# Editing a minibinder against ribosomal protein L17

The target was 50S ribosomal protein L17 from Candidatus Roizmanbacteria, a component of the large ribosomal subunit. The site comprised an extended, basic N-terminal loop, the helix following it, and nearby strands and loops.

Target sequence: MRHGVKKIKFRSGRDANKMLMRKLAVNFIRNAKIETTLSKAKVLKSVVEKLVEKAKVENEANKNYLLKNFTDKKIVAMIFKDVGQTLKDKVGGYVRIVKLGARHSDGTAMARLEWVYPVVTVKEKLETKKETKLKEDKSTSHSGKRTK

The starting binder had 67 residues arranged as two helices joined by a loop.

Starting sequence: SDEFLIDLIMEFMQDMIDKRIDFMKELEEGGFSEEEREENIEDFMKFMMNKIKKFIKLVKEYIKEQQ

Here is the predicted structure of the unmutated complex.
């Protein structure tokens, strides 16, 4: 050990596991459908409920927080309007964990995360609205060209 | 799923870039001797390699979960 050498203290920054959990929670809010391991579902419940608390109160701090997570202003507006309005009178317990048993391939305990209250998801709104306009879609999806 | 994984990797890479920028700023401003600079760079590289190793493990576990 080099005793006495002046050391820079490295910033911890964002934990990669939290990064993954946040993105899974965002995915749940978009699709209303996520199946994962039971251990991840427990963490996701907490993360999703934090996002819901932000969605219940529309102010600049919460708006910026959600924009960081979703990056699309239209989706954030839908979250405040649909998720926030549906849940504004509720005090926690917005999602529940449904155990699905062990996965056959490796025996891992699996679970599904679902809404406790009837929340209309962003995906459901986009699918049920203006179906005829979807024919003029531009090919702007870049992530679908390779599966590596 | 490819879009999800690419997005996750891009966010991780941005965090690594931000950490490197912060580190270089501290290194420049800290008034370190040449020996101190070298030691801090070596320690930072170990720190970054450990972060990358943990991230790779996380991604492998996620991919396994999706199968």
């Amino acid at each position: 050990m080099r005793h006495g050498v002046k050391k820079i203290k490295f910033r911890s920054g964002r934990d990669a596991n939290k990064m993954l959990m946040r993105k899974l929670a965002v995915n749940f809010i978009r699709n209303a459908k996520i199946e994962t391991t039971l251990s991840k579902a427990k963490v996701l419940k907490s993360v999703v409920e934090k996002l819901v608390e932000k969605a219940k109160v529309e102010n600049e701090a919460n708006k910026n927080y959600l924009l960081k997570n979703f990056t699309d202003k239209k989706i954030v507006a839908m979250i405040f309007k649909d998720v926030g309005q549906t849940l504004k009178d509720k005090v926690g317990g917005y999602v529940r964990i449904v155990k699905l048993g062990a996965r056959h391939s490796d025996g891992t305990a699996m679970a599904r995360l679902e809404w406790v209250y009837p929340v209309v998801t962003v995906k459901e709104k986009l699918e049920t609205k203006k179906e005829t306009k979807l024919k003029e879609d531009k090919s702007t999806s870049h992530s679908g060209k390779r599966t590596k | 799923s490819d879009e999800f994984l690419i997005d996750l990797i891009m966010e991780f890479m941005q965090d690594m870039i931000d950490k490197r920028i912060d580190f270089m700023k501290e290194l420049e401003e800290g008034g370190f001797s040449e020996e101190e600079r070298e030691e801090n760079i070596e320690d930072f590289m170990k720190f970054m390699m450990n972060k990358i190793k943990k991230f790779i493990k996380l991604v492998k576990e996620y991919i396994k979960e999706q199968q």

All structures and binding effects described here were computed, and none was measured. Each variant was made from and compared with the best design so far, called the parent, which changed only where stated.

## Variant 1

Glu11→Ser + Asp43→Glu + Phe55→Ile decreased predicted affinity, and no reliable pose emerged. In the parent, Glu11 on the first helix formed salt bridges with target Arg14, Arg22 and Lys23, which neutral serine cannot do. On the second helix, Asp43 paired with target Lys7, while Phe55 only grazed target Ala16. Lost charge was a plausible cause.

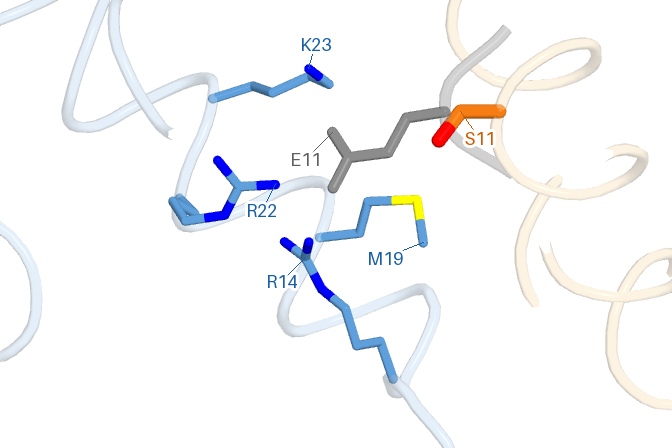
Glu11→Ser overlaid on the parent's pose near target Arg14, Met19, Arg22 and Lys23, with the old side chain gray, the new one orange and target residues blue. Each close-up shows one of several predicted models, with close polar atoms joined by dashes; the text counts only contacts that most of the models share.

## Variant 2

Lys64→Asn + Glu65→Pro made binding far less likely, by the model, and left the placement uncertain. Near the binder's C-terminus, Lys64 had made little contact, but Glu65 had hydrogen-bonded to target Thr36 and paired with target Lys40. Proline removed that carboxylate and may have distorted the helix.

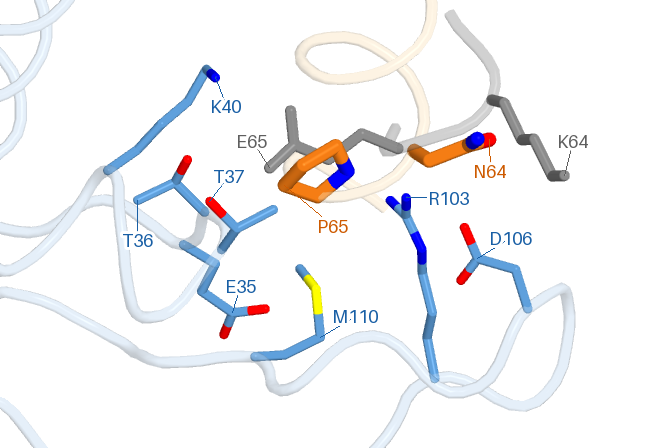
Glu65→Pro + Lys64→Asn beside target Thr36, Lys40, Arg103 and Asp106.

## Variant 3

Asp2→Tyr + Glu3→Ser + Gly30→Tyr left predicted affinity about the same. Binder positions 2 and 3 had no persistent contact before or after. Gly30, ending the first helix, lost its backbone hydrogen bond to target Lys6 on becoming tyrosine, apparently at little net cost.

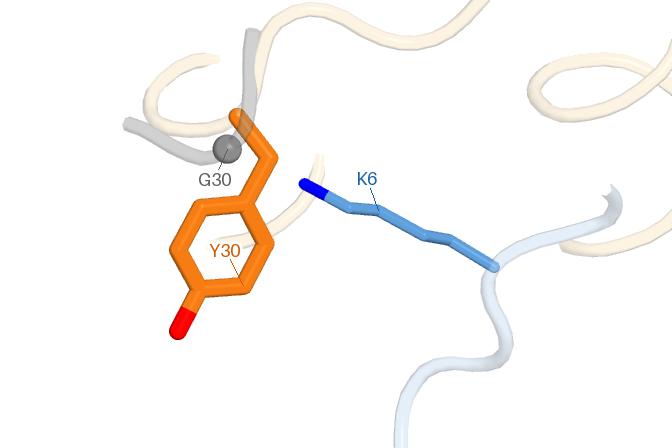
Gly30→Tyr near target Lys6.

## Variant 4

With Phe4→Glu + Phe12→Leu, predicted affinity fell and the pose became unreliable. Binder Phe4 had rested against Leu20, Lys23 and Leu24 of the target helix, a largely nonpolar surface ill suited to a carboxylate. Binder Phe12 had only brushed the target, making position 4 the likelier cause.

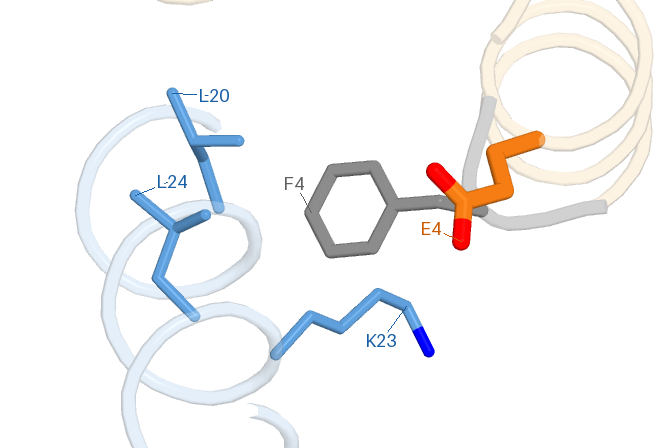
Phe4→Glu overlaid on the parent's pose at target Leu20, Lys23 and Leu24.

## Variant 5

Leu8→Met + Phe44→Leu + Lys64→Gln sharply decreased predicted affinity, yielding no dependable complex. Binder Leu8 had fitted against target Met19, Leu20 and Lys23, and binder Phe44 against target Phe10. Both replacements stayed hydrophobic, so shape may have mattered, although no edit was isolated.

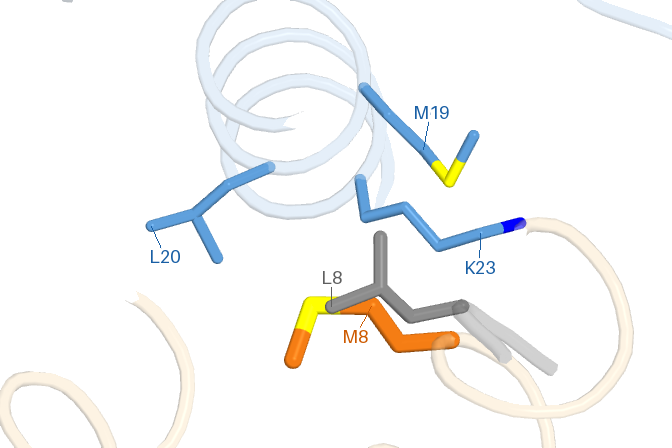
Leu8→Met against target Met19, Leu20 and Lys23.

## Variant 6

Phe4→Met + Leu8→Val + Phe47→Trp gave a binder much less likely to bind, by the model, with no settled pose. The first two edits shrank neighboring side chains that had covered target Leu20. The third enlarged a ring beside target Phe10. Either underfilling or crowding could have contributed.

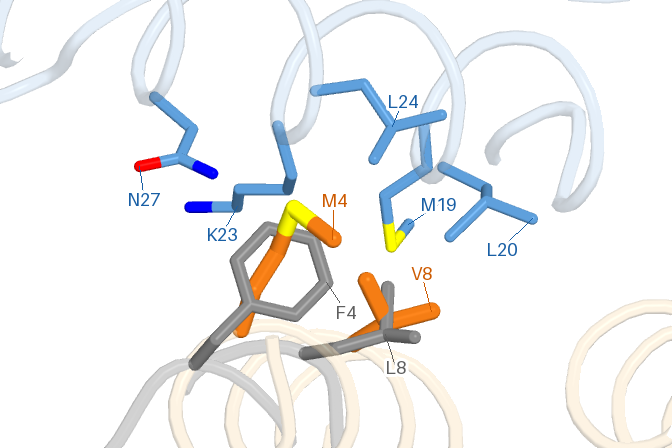
Phe4→Met + Leu8→Val near target Met19, Leu20, Lys23 and Leu24.

## Variant 7

Asp2→His + Asp43→Glu + Phe47→Tyr produced no appreciable change in predicted affinity. Binder Tyr47 kept the contact with target Phe10 and added a hydrogen bond to the target backbone at Arg11. Binder Glu43 still touched that phenylalanine but lacked the salt bridge to target Lys7. Gains and losses may have canceled.

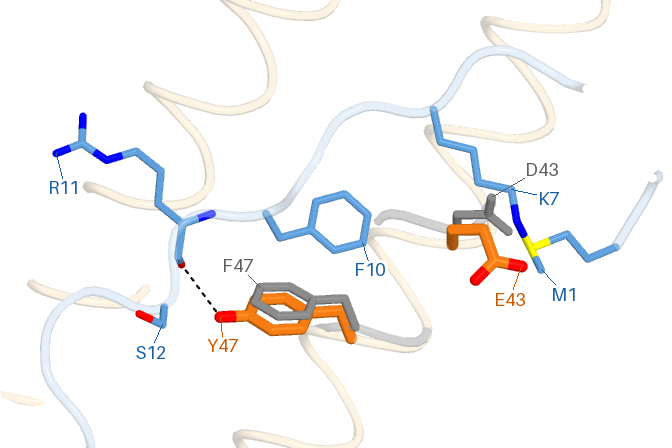
Phe47→Tyr + Asp43→Glu beside target Lys7, Phe10 and Arg11.

## Variant 8

After Phe4→Tyr + Glu39→His, predicted affinity dropped steeply and the binder could not be placed reliably. Tyrosine added a hydroxyl to the ring that had met target Leu20 and Leu24. Histidine removed the second-helix acid that had paired with target Arg2 and Lys7. Either could have been responsible.

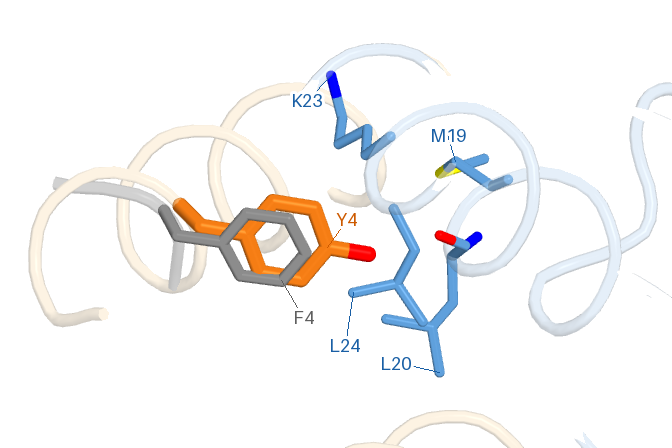
Phe4→Tyr overlaid on the parent's pose at target Leu20, Lys23 and Leu24.

## Variant 9

Asp2→Thr + Glu11→Val greatly lowered predicted affinity, again without a trustworthy pose. Binder position 2 had tolerated other replacements, so suspicion fell on position 11. Valine, like serine, offered no negative charge to target Arg14, Arg22 and Lys23.

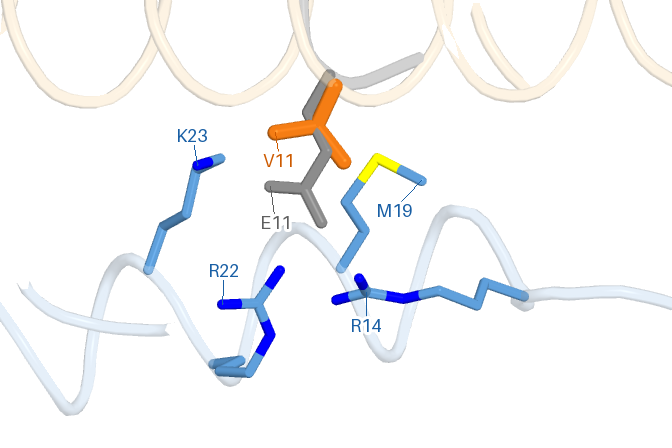
Glu11→Val overlaid on the parent's pose near target Arg14, Arg22 and Lys23.

## Variant 10

Phe12→Glu + Phe32→Lys + Glu36→Arg made binding far less likely, by the model, and the pose was unresolved. Phe32 in the binder's loop had packed against target Lys6 and Ile8, and nearby Glu36 against target Val5 and Lys6. Positive charges here may have repelled the basic target loop, while losing both phenylalanines may have weakened the binder's fold.

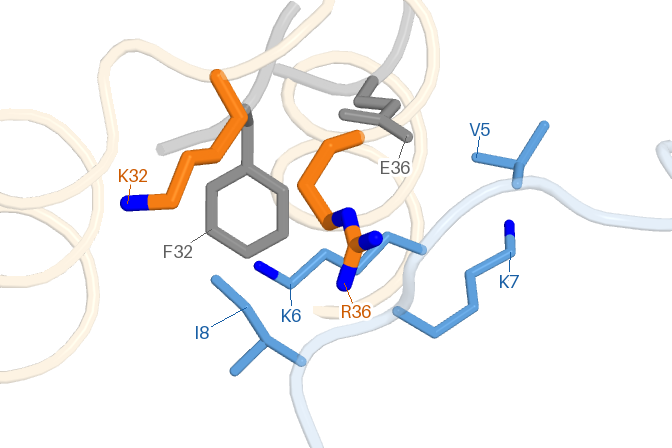
Phe32→Lys + Glu36→Arg overlaid on the parent's pose along target Val5, Lys6, Lys7 and Ile8.

## Variant 11

Lys19→Leu increased predicted affinity, and this variant became the parent. Midway along the first helix, the lysine had hydrogen-bonded to the target backbone at Ser12. Leucine instead lay against target Arg11 and Gly13, while binder Asp15 gained a hydrogen bond to the backbone of target Arg14. Removing a positive charge near these arginines probably let the surfaces fit more closely.

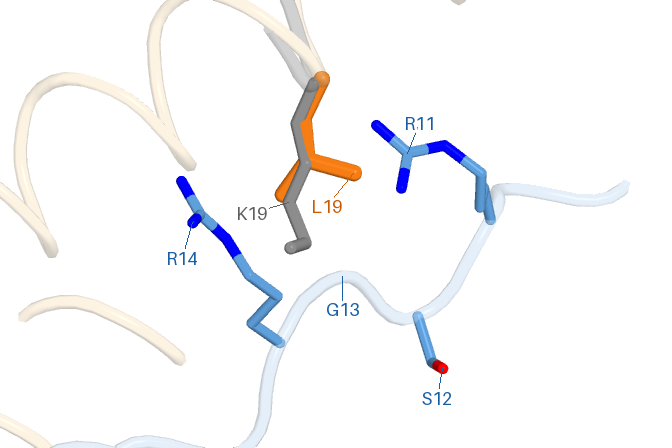
Lys19→Leu beside target Arg11, Ser12, Gly13 and Arg14.

## Variant 12

Glu11→Asp + Phe12→Tyr + Phe44→His raised predicted affinity further, and all three edits were carried forward. The shorter binder Asp11 kept the salt bridge to target Lys23 but lost those to Arg14 and Arg22, suggesting that the lysine pairing sufficed. Binder Tyr12 packed against target Ala16 and Met19, where phenylalanine had scarcely reached. Binder His44 maintained a ring against target Phe10. The gain could not be assigned to one edit.

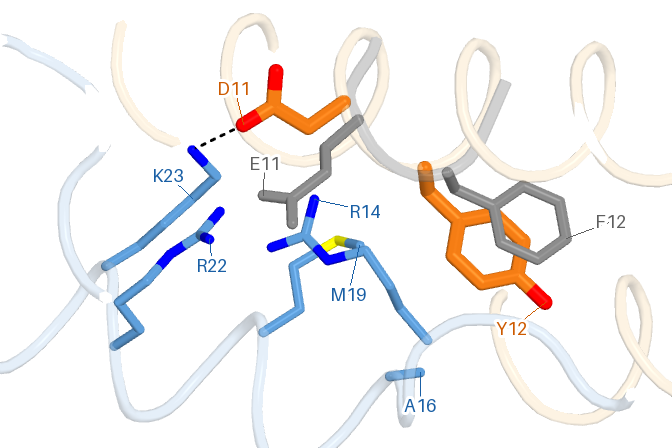
Glu11→Asp + Phe12→Tyr near target Ala16, Met19, Arg22 and Lys23.

## Variant 13

With Glu26→Lys + Tyr62→Arg, the binder was more likely to bind, by the model, and became the new parent. Binder Lys26 still packed against target Ile8 and added a hydrogen bond to the target backbone at Lys9. Binder Arg62 gave up target Leu20, kept Leu24 and bonded to the backbone of Glu35. Binder Glu61 gained a salt bridge to target Arg103, although binder Asp22 lost one to Arg11. Long hydrogen-bond donors reaching the target backbone may have explained the benefit.

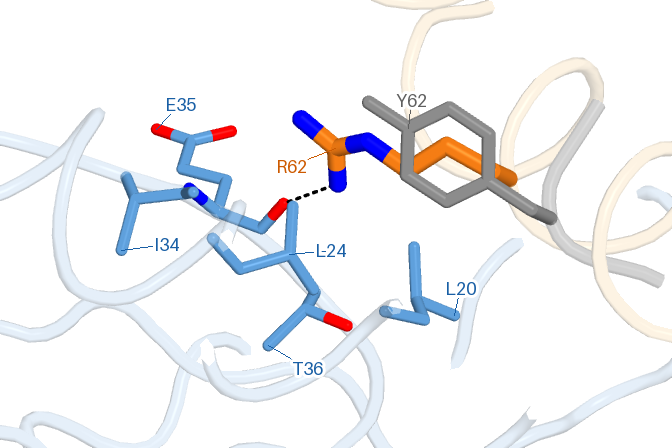
Tyr62→Arg near target Leu20, Leu24 and Glu35.

## Variant 14

Phe47→Ser + Lys51→Glu decreased predicted affinity. Both new second-helix residues touched target Phe10, but the packing and backbone hydrogen bond at target Ser12 disappeared. Binder Phe23 and Lys26 also lost contacts with this loop. Removing a large ring and a hydrogen-bond donor probably left the loop less well supported.

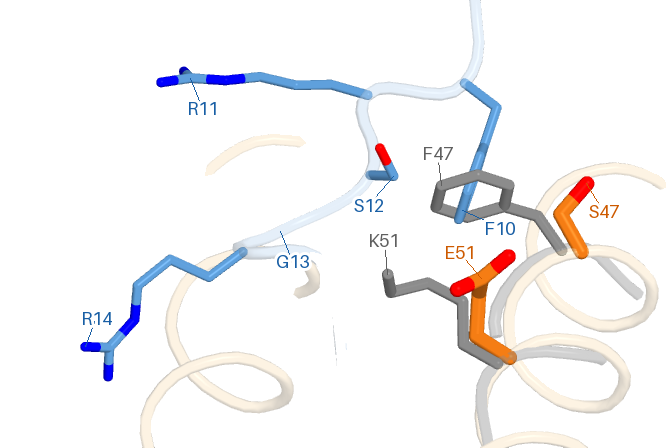
Lys51→Glu + Phe47→Ser beside target Phe10, Arg11 and Ser12.

## Variant 15

Asp15→Tyr + Asp43→Trp + Glu65→Asp resulted in lower predicted affinity. Binder Tyr15 preserved the contacts with target Arg14, but Trp43 could not form a salt bridge with target Lys7. Binder Asp65 kept its bonds to target Thr36 and Lys40 and added Arg103, yet lost the packing around Thr37 and Met110. Binder Leu19 and Lys51 lost contact with target Ser12, suggesting a generally looser fit.

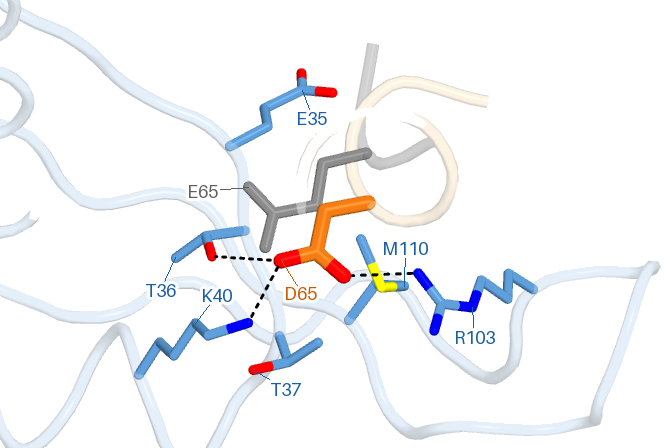
Glu65→Asp among target Thr36, Thr37, Lys40, Arg103 and Met110.

## Variant 16

Glu36→Thr + Glu39→Pro caused a large decrease in predicted affinity, and no credible pose was found. These binder glutamates had engaged target Arg2, Val5, Lys6 and Lys7. The edits removed negative charge facing that basic stretch, and proline may also have disrupted the second helix.

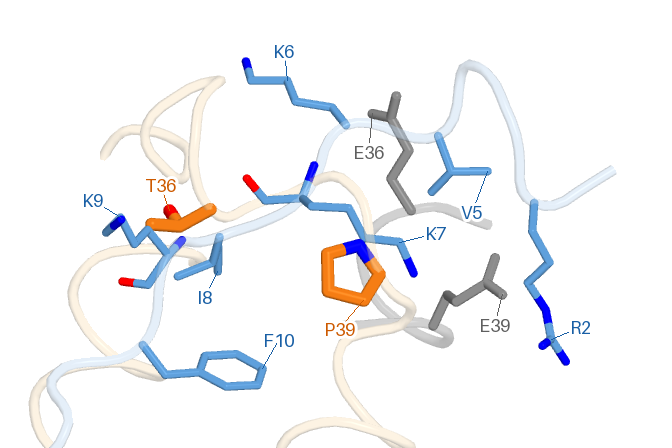
Glu39→Pro + Glu36→Thr overlaid on the parent's pose along target Arg2, Val5, Lys6 and Lys7.

## Variant 17

His44→Val + Phe47→Thr + Leu58→Met left the binder far less likely to bind, by the model. Binder Val44 and Thr47 still touched target Phe10, but position 47 lost target Ser12. Binder Met58 kept target Ala16 and Leu20 while losing Asn17. These modest changes did not fully explain the drop, though small β-branched residues may have covered the loop and supported the helix poorly.

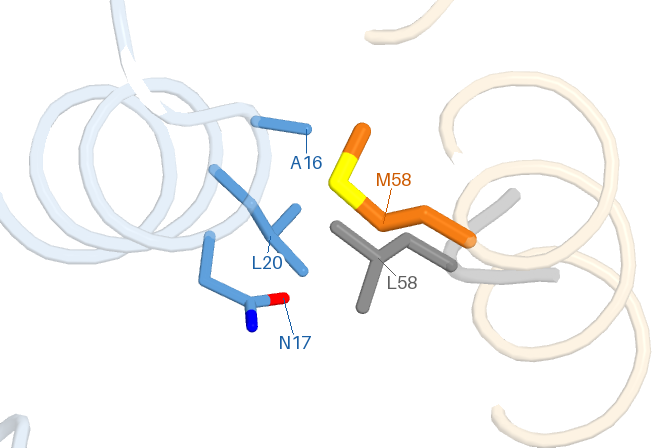
Leu58→Met beside target Ala16, Asn17 and Leu20.

## Variant 18

Phe4→Tyr alone sharply reduced predicted affinity and left no reliable pose. The only difference was a hydroxyl on the binder ring that had packed against target Leu20, Lys23 and Leu24. Together with the glutamate and methionine variants, this suggested a close-fitting site that preferred a purely nonpolar ring.

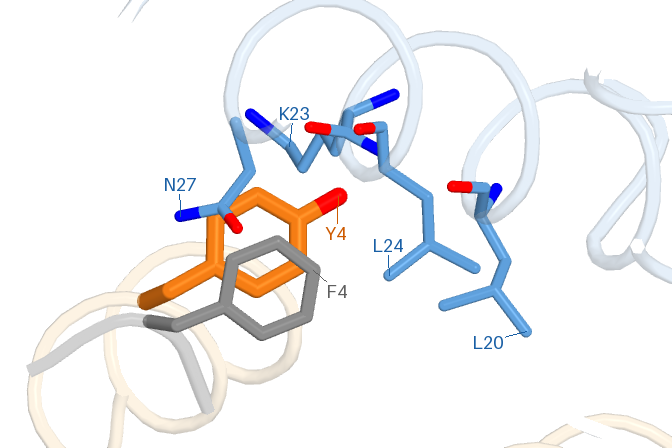
Phe4→Tyr overlaid on the parent's pose at target Leu20, Lys23, Leu24 and Asn27.

## What the predictions favored

The best design was variant 13, carrying Glu11→Asp + Phe12→Tyr + Lys19→Leu + Glu26→Lys + Phe44→His + Tyr62→Arg. Its predicted affinity was far above that of the starting binder, and its interface was modelled with confidence.

Final sequence: SDEFLIDLIMDYMQDMIDLRIDFMKKLEEGGFSEEEREENIEDHMKFMMNKIKKFIKLVKERIKEQQ

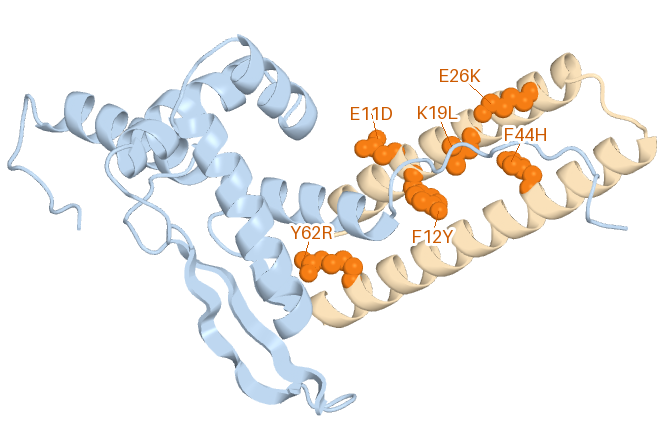
The final complex, with the target pale blue, the binder pale orange and side chains that differ from the start as orange spheres.

Against the target helix, the predictions favored nonpolar binder residues Phe4, Leu8 and Leu58 around target Leu20, with an acid at position 11 for target Lys23. Along the target loop, they favored Leu19 over lysine, hydrophobic Phe23, Leu27 and Phe32 around target Ile8, and rings at positions 44 and 47 against target Phe10. Binder Glu36, Glu39 and Asp43 complemented the basic N-terminus, while Glu65 reached target Thr36 and Lys40. Binder Lys26, Asn40, Lys51 and Arg62 supplied hydrogen bonds to the target backbone.

The predictions argued against tyrosine at position 4, neutral residues at 11, small side chains at 47, prolines in the second helix, and removal of acids facing the target's N-terminus. Only Lys19→Leu and Phe4→Tyr were tested alone, so the other preferences remained inferences from combined edits and modelled contacts.